Biochemist: The target is a heavy metal-binding domain-containing protein from Cytobacillus: MIISTGDIKEKYEILNVYYTYAASPIEDTRFIRFTKEKDDMIIKALDKVNLNLIEYAENIGGNGIIHLRYDTKFFNQDKNVMVTGYGTVIKLID

The starting binder is a nanobody, numbered sequentially along its chain: DVQLQASGGGSVQAGGSLRLSCVASQNILDFLLMGWYRQVPGSQRERVALIIDDRIMYAGSVEGRFTISRDNAKNSIYLQMNNLKPEDSAVYYCRARGFDSYWGQGTQVTVSS

Here is the predicted structure of the unmutated complex.
């Protein structure tokens, strides 16, 4: 899978523009107490967004994602983060 | 691929200051996370200061003494380190994270008592 935050030199066709999101899990104190750093929460949400992007791209027959961008929003007194990711799914032409 | 070039390390006496720089080979706004980590031999790399989107976070041990900043026009981030202590001695690495994680080569900071 080709991944780029900009364009690429290879020839391709555009399949779709896709966006997805993930929020970090809210800690549930009824079972286990967790101390979690904010950057660990962002990385976890980011990893989920990246998996969603790859799964979508593969499902529609793509082999690249270009112009990939991310955004964040914090909520619940900064105890949670939502990460949004989007990109253009492509198929290389050879 | 993404290249990160870190510089600005050196030796200083306790109470001194240093300024680290990290220049990226592409637009730093393309990354969700950029920042500085440090490593003492025999230990895991630890977080020092991060810019995540528009938010800045510091390790508790450096808060109030270190300042992270970025200059988007120069594709650079900086770490201003003031009131340095011997326990700040480490190799400092810059990091950029988007889809993948990229690391600079590290720059040694040595603080003598």
């Amino acid at each position: 899978m080709i991944i780029s935050t900009g364009d690429i030199k290879e020839k391709y066709e555009i399949l779709n523009v896709y966006y997805t999101y993930a929020a970090s899990p809210i800690e549930d104190t009824r079972f286990i107490r967790f101390t979690k750093e904010k950057d660990d929460m962002i990385i976890k949400a980011l990893d989920k967004v990246n998996l969603n992007l790859i799964e979508y791209a593969e499902n529609i027959g793509g082999n690249g994602i270009i112009h990939l961008r991310y955004d964040t929003k914090f909520f619940n007194q900064d105890k949670n983060v939502m990460v949004t990711g989007y990109g253009t799914v492509i198929k290389l032409i050879d | 691929d993404v290249q990160l070039q870190a510089s600005g390390g050196g030796s200083v006496q306790a109470g001194g200051s240093l300024r680290l720089s990290c220049v990226a080979s592409q637009n730093i706004l393309d990354f969700l996370l950029m920042g500085w980590y440090r490593q003492v031999p025999g230990s895991q790399r630890e977080r020092v200061a991060l810019i995540i989107d528009d938010r800045i976070m510091y390790a508790g041990s450096v808060e109030g003494r270190f300042t992270i900043s970025r200059d988007n026009a120069k594709n650079s981030i900086y770490l201003q380190m003031n009131n340095l202590k011997p326990e700040d001695s480490a190799v400092y690495y810059c990091r950029a994270r988007g889809f993948d994680s990229y690391w600079g080569q590290g720059t040694q900071v040595t603080v003598s008592s």

Structural biologist: All the structures and binding outcomes here are computed, not measured.

Biochemist: In the first trial, is binding preserved, improved or reduced following the binder substitutions L32F and L33M?

Structural biologist: Greatly reduced, by prediction. In CDR1, L32 rests against the target's L46, Y70, T72 and V83, while L33 only grazes target I43. The variant has no reliable bound position. Phenylalanine may be too bulky there, though this trial cannot separate the two substitutions. The starting design remains the parent sequence.

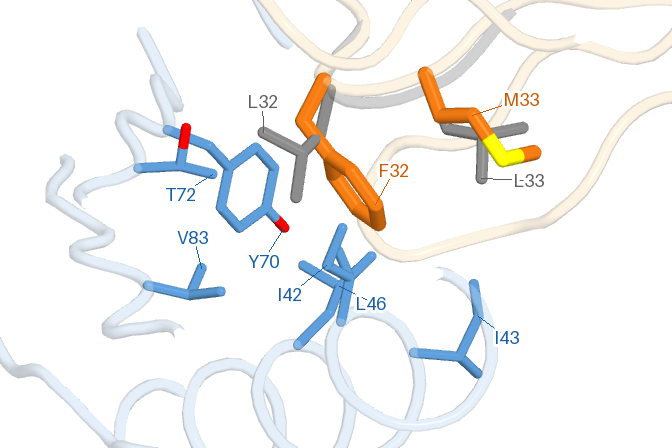
L32F and L33M overlaid on the earlier pose near target I43, L46 and Y70, with old side chains gray, new ones orange and target residues blue. Here and below, any dashes link polar atoms that lie close in one sampled model; the text goes by what most predictions agree on, which may be fewer bonds.

Biochemist: What's the binding verdict on I52L with D53N, in CDR2?

Structural biologist: Favorable: stronger predicted binding, so both enter the parent sequence. Leucine keeps isoleucine's contact with target I42 and also reaches T72 and F74. Binder D53 sits near another negative charge, target D71, whereas neutral asparagine hydrogen-bonds to D71 and still bonds to T72. Broader packing, relief of repulsion or both could explain the gain.

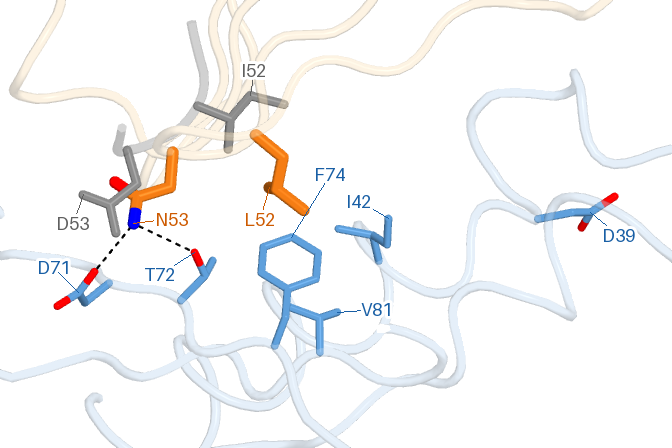
I52L and D53N with target I42, D71, T72 and F74.

Biochemist: How do R97Y and F99I together affect recognition of the target?

Structural biologist: Predicted recognition suffers badly. In CDR3, R97 lies against target L46 and forms a salt bridge with D47. Binder F99 nestles among target I3, N50, I54 and L68, its backbone hydrogen-bonding to N50 and Y70. No convincing complex emerges for the variant, and either the lost charge or the lost ring at 99 could be responsible.

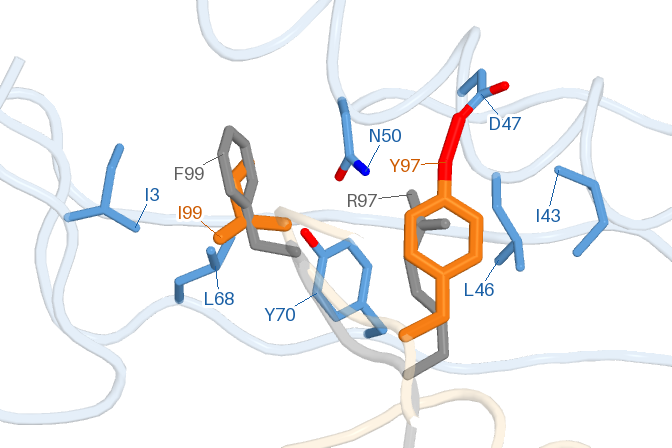
R97Y and F99I with target I3, L46, D47, N50 and L68.

Biochemist: True or false: relative to the parent sequence, D30P with S101R would favor binding.

Structural biologist: False; the pair is predicted to disfavor it. Proline in CDR1 touches target T5, as the aspartate does. In CDR3, arginine replaces a serine with no lasting contact and makes a salt bridge to target D47. Binder R47 also gains contact with target I32, and binder G98 a backbone hydrogen bond to target N50. These additions don't explain the decline.

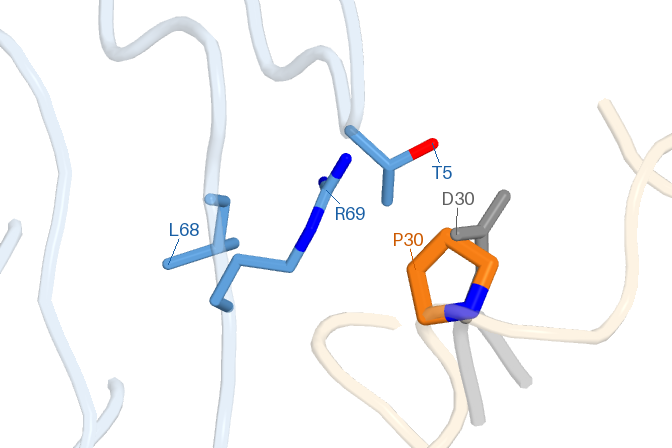
D30P with target T5, L68 and R69.

Biochemist: Does F99L alone preserve, improve or reduce binding?

Structural biologist: It sharply reduces predicted binding, leaving no dependable placement on the target. Leucine is hydrophobic too, so the pocket formed by target I3, N50, I54 and L68 seems to need more than that, probably the size and flat face of phenylalanine.

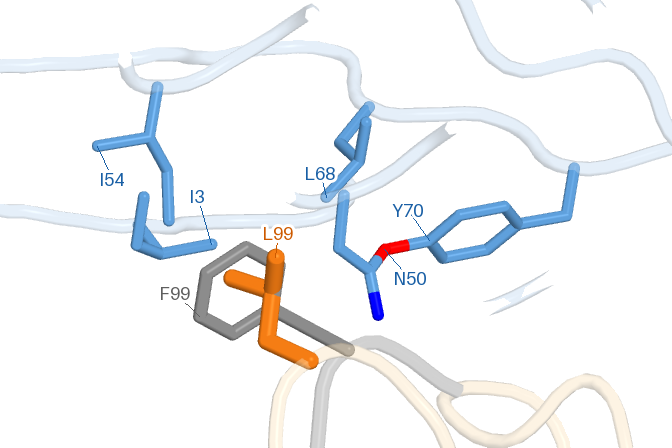
F99L with target I3, N50, I54, L68 and Y70.

Biochemist: What's the verdict on D30W with R55Q?

Structural biologist: Unfavorable: much weaker predicted binding, with no well-defined complex. Tryptophan puts a large ring where D30 meets target T5. In CDR2, R55 leans on target F74 and pairs with D78, a salt bridge that neutral glutamine cannot make. Either substitution might do the damage.

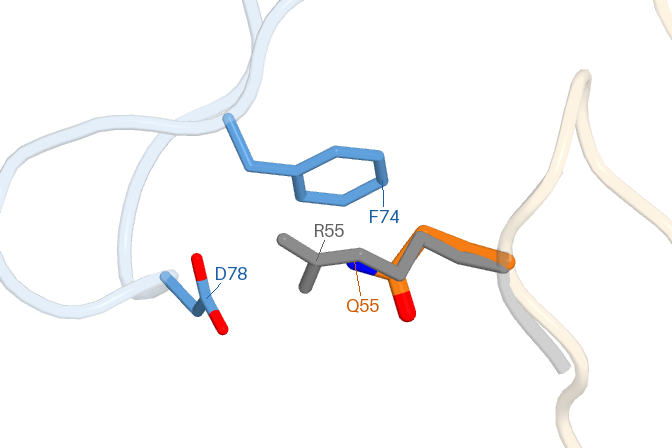
R55Q with target F74 and D78.

Biochemist: I wonder what L52Y does to recognition.

Structural biologist: It suffers greatly in the prediction. L52 fits against target I42, T72 and F74, but with tyrosine the nanobody docks differently, and this side chain meets target D47, N50 and L51 instead. The original site probably cannot accommodate a longer side chain with a polar tip.

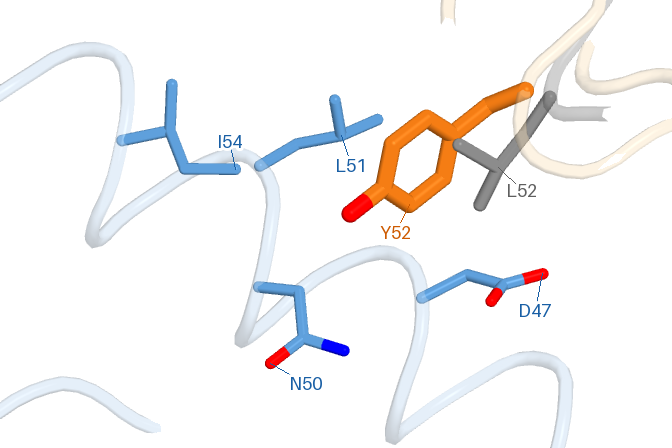
L52Y near target D47, N50 and L51, with the old binder overlaid on the new pose.

Biochemist: True or false: N53D with R97Y would favor binding.

Structural biologist: False; predicted binding is far weaker, and no trustworthy arrangement appears. N53 hydrogen-bonds to target D71 and T72, and reverting it would return a negative charge beside D71. Tyrosine at 97 gives up the charge that pairs with target D47. Both are plausible costs, but their shares are unknown.

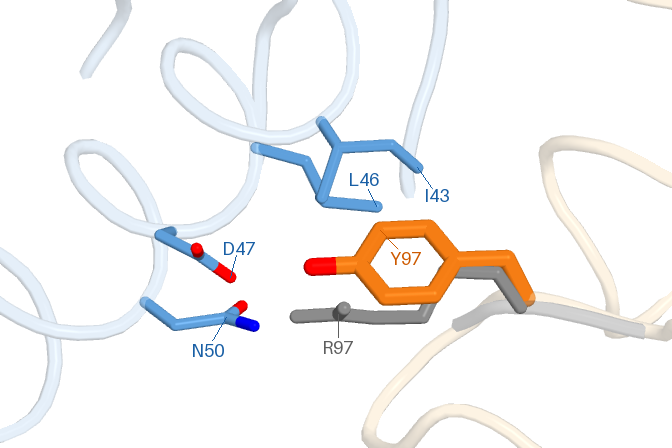
R97Y overlaid on the earlier pose near target I43, L46, D47 and N50.

Biochemist: Is binding preserved, improved or reduced following L32F and F99V?

Structural biologist: Heavily reduced in the model, which cannot place the variant with confidence. The pair enlarges the side chain facing target L46, Y70 and V83 and shrinks the one facing I3, I54 and L68. These are separate niches, so extra bulk in one is unlikely to repay a gap in the other.

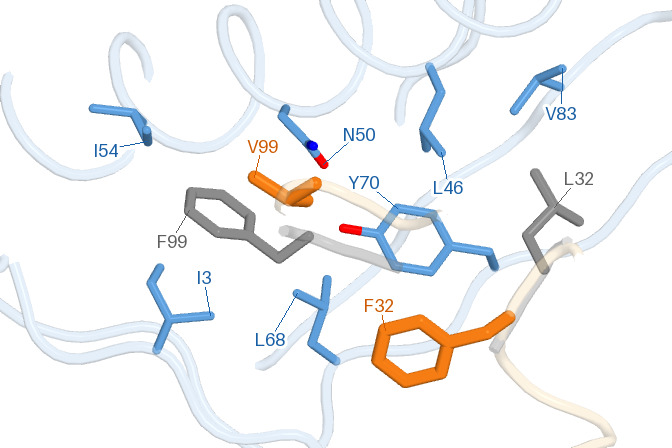
L32F and F99V overlaid on the earlier pose near target I3, L46, I54, L68 and Y70.

Biochemist: What's the binding verdict on G98K?

Structural biologist: Unfavorable: binding is expected to be much weaker. This CDR3 glycine only brushes target L46, N50 and Y70. With lysine, the binding arrangement changes and the new side chain finds no steady partner. Glycine may matter for its small size or for the backbone shapes it allows beside binder F99.

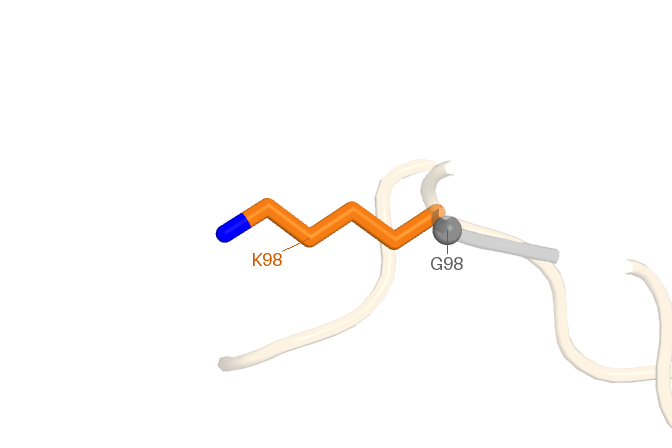
G98K, with the old binder overlaid on the new pose.

Biochemist: How does L32R affect recognition?

Structural biologist: Modelled recognition suffers. Leucine contacts target L46, Y70, D71, T72 and V83, whereas arginine makes no consistent contact and the nanobody sits differently. Despite the acidic D71, this largely nonpolar patch seems a poor home for a long, charged side chain.

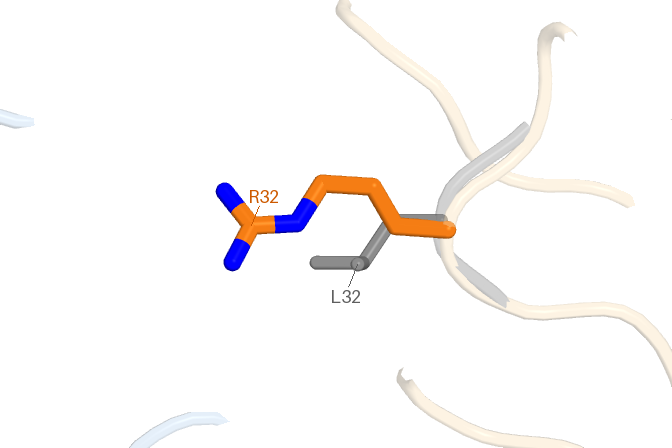
L32R, with the old binder overlaid on the new pose.

Biochemist: True or false: G98P with F99L would favor binding.

Structural biologist: False; the pair strongly disfavors predicted binding and yields no credible complex. Proline would constrain the backbone where glycine skims target L46, N50 and Y70. But F99L alone is already very damaging, so we learn little about proline itself.

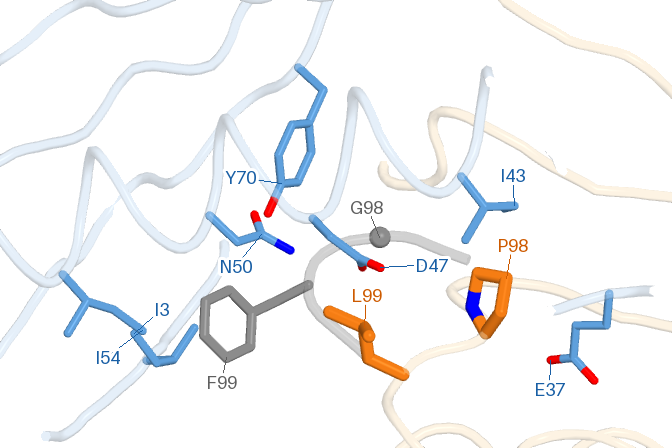
G98P and F99L overlaid on the earlier pose near target I3, N50, I54 and Y70.

Biochemist: Is binding preserved, improved or reduced with L32F by itself?

Structural biologist: Greatly reduced, according to the prediction. Leucine's fit against target L46, Y70, D71, T72 and V83 gives way to an uncertain placement. The ring is therefore enough to cause trouble without a second substitution, probably through crowding.

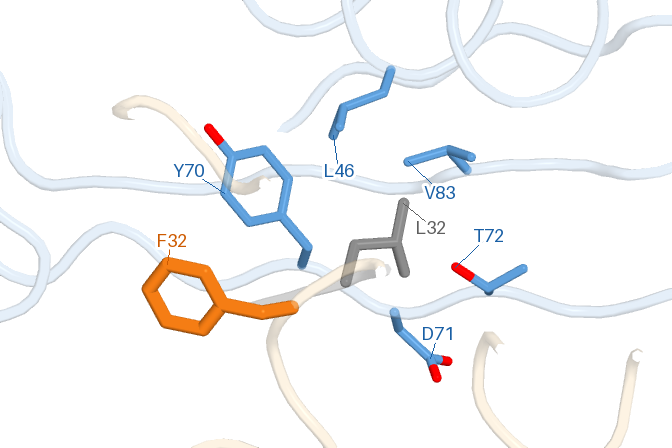
L32F with target L46, Y70, D71, T72 and V83.

Biochemist: What's the verdict on R97T?

Structural biologist: Indifferent: no real change in predicted binding. Threonine loses the salt bridge to target D47 but keeps contact with L46 and adds I43. Binder L33 also settles against target I43, and the backbone of binder G98 hydrogen-bonds to target N50. These gains may offset the lost charge pair. The parent sequence keeps R97.

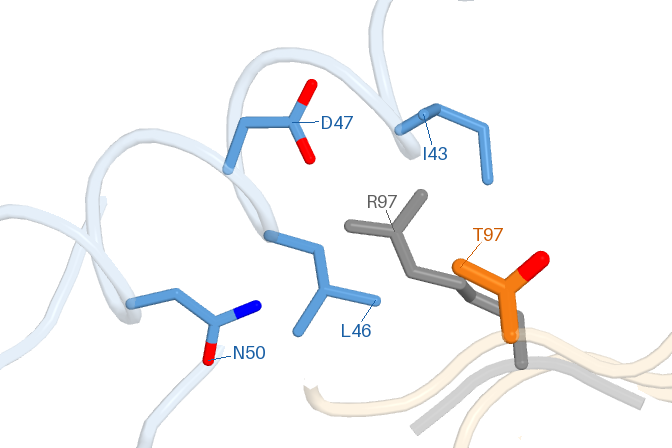
R97T with target I43, L46, D47 and N50.

Biochemist: I wonder how recognition responds to L52R.

Structural biologist: It suffers severely in the model, with no reliable docking. Arginine would bring length and charge to the spot where leucine meets target I42, T72 and F74. As with tyrosine, the likely lesson is that this site prefers something compact and nonpolar.

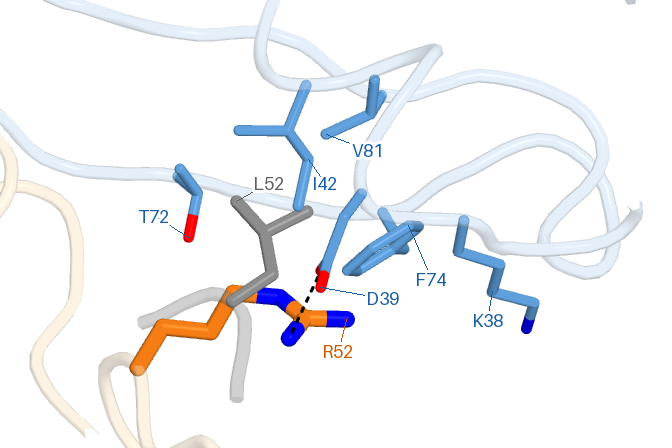
L52R with target D39, I42, T72 and F74.

Biochemist: True or false: relative to the parent sequence, L32I would favor binding.

Structural biologist: True, and the predicted gain is large, so L32I joins the parent sequence. Isoleucine keeps only target L46 and Y70 from leucine's partners. Elsewhere, however, binder L33 now rests on target I43, framework Y37 hydrogen-bonds to target D40, and binder L52 reaches target V81. Isoleucine has the same volume but branches closer to the backbone, which may let the surrounding surface seat better.

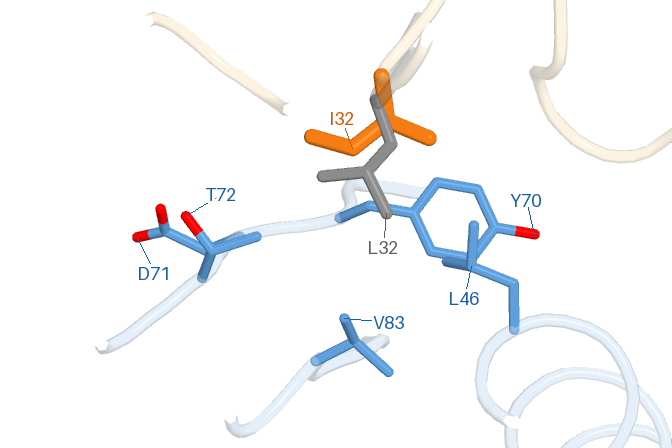
L32I with target L46, Y70, D71, T72 and V83.

Biochemist: Does R55W preserve, improve or reduce binding?

Structural biologist: It reduces computed binding drastically, and no clear bound arrangement remains. Arginine offers both a hydrocarbon stem for target F74 and a positive tip for D78. Tryptophan could in principle stack on F74, but it cannot supply the salt bridge and may be too broad.

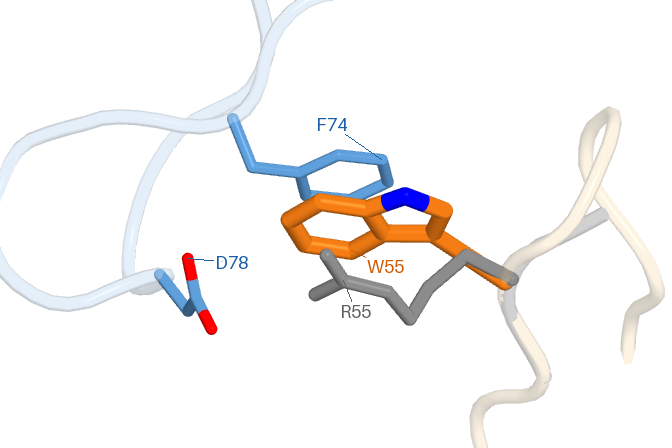
R55W overlaid on the earlier pose near target F74 and D78.

Biochemist: What's the binding verdict on L33V with G98Y?

Structural biologist: Unfavorable: far weaker predicted binding. Valine retains leucine's contact with target I43. Where glycine hardly reaches target Y70, tyrosine makes a backbone hydrogen bond to it and also touches T5. Yet binder Y37 loses its bond to target D40, binder L52 leaves target V81, and binder F99 leaves target L68. The local gains seem to cost the wider fit, though neither substitution is tested alone.

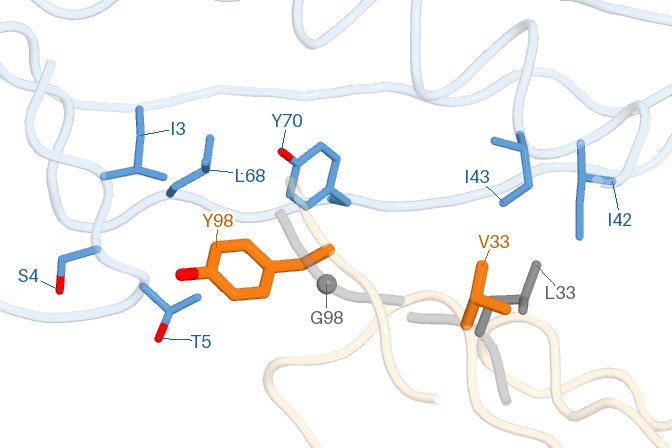
L33V and G98Y with target T5, I43, L68 and Y70.

Biochemist: Which design comes out best overall?

Structural biologist: The one carrying L32I, I52L and D53N, which has a confidently modelled interface and is predicted to bind far better than the start: DVQLQASGGGSVQAGGSLRLSCVASQNILDFILMGWYRQVPGSQRERVALILNDRIMYAGSVEGRFTISRDNAKNSIYLQMNNLKPEDSAVYYCRARGFDSYWGQGTQVTVSS

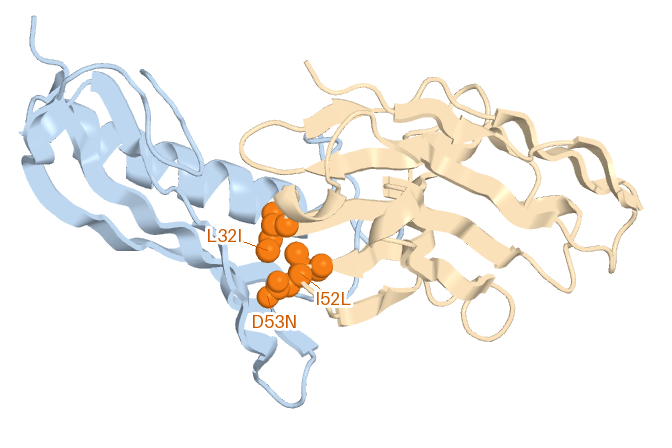
The whole final complex, with the target pale blue, the binder pale orange and side chains that differ from the start as orange spheres.

Biochemist: What does this target want from a binder?

Structural biologist: The predictions favor closely fitted hydrophobic side chains at three binder positions. Isoleucine at 32 suits target L46 and Y70. Leucine at 52 suits target I42, T72 and V81. Phenylalanine at 99 fills the pocket of target I3, N50, I54 and L68, with glycine preferred beside it at 98.

Around these, they favor a neutral hydrogen-bonding asparagine at 53, facing target D71 and T72, although its benefit is seen only together with I52L. Arginine at 55 matches target F74 and D78. Binder Y37 and R47 engage target D40, and binder R95 pairs with target D39, but no trial tests them. Position 97 accepts threonine as well as arginine, so its salt bridge appears dispensable.

The predictions argue against phenylalanine or arginine at 32, tyrosine or arginine at 52, tryptophan at 55, lysine and probably other large residues at 98, and smaller aliphatic side chains at 99. They favor a good fit across the whole interface over extra contacts at any one residue.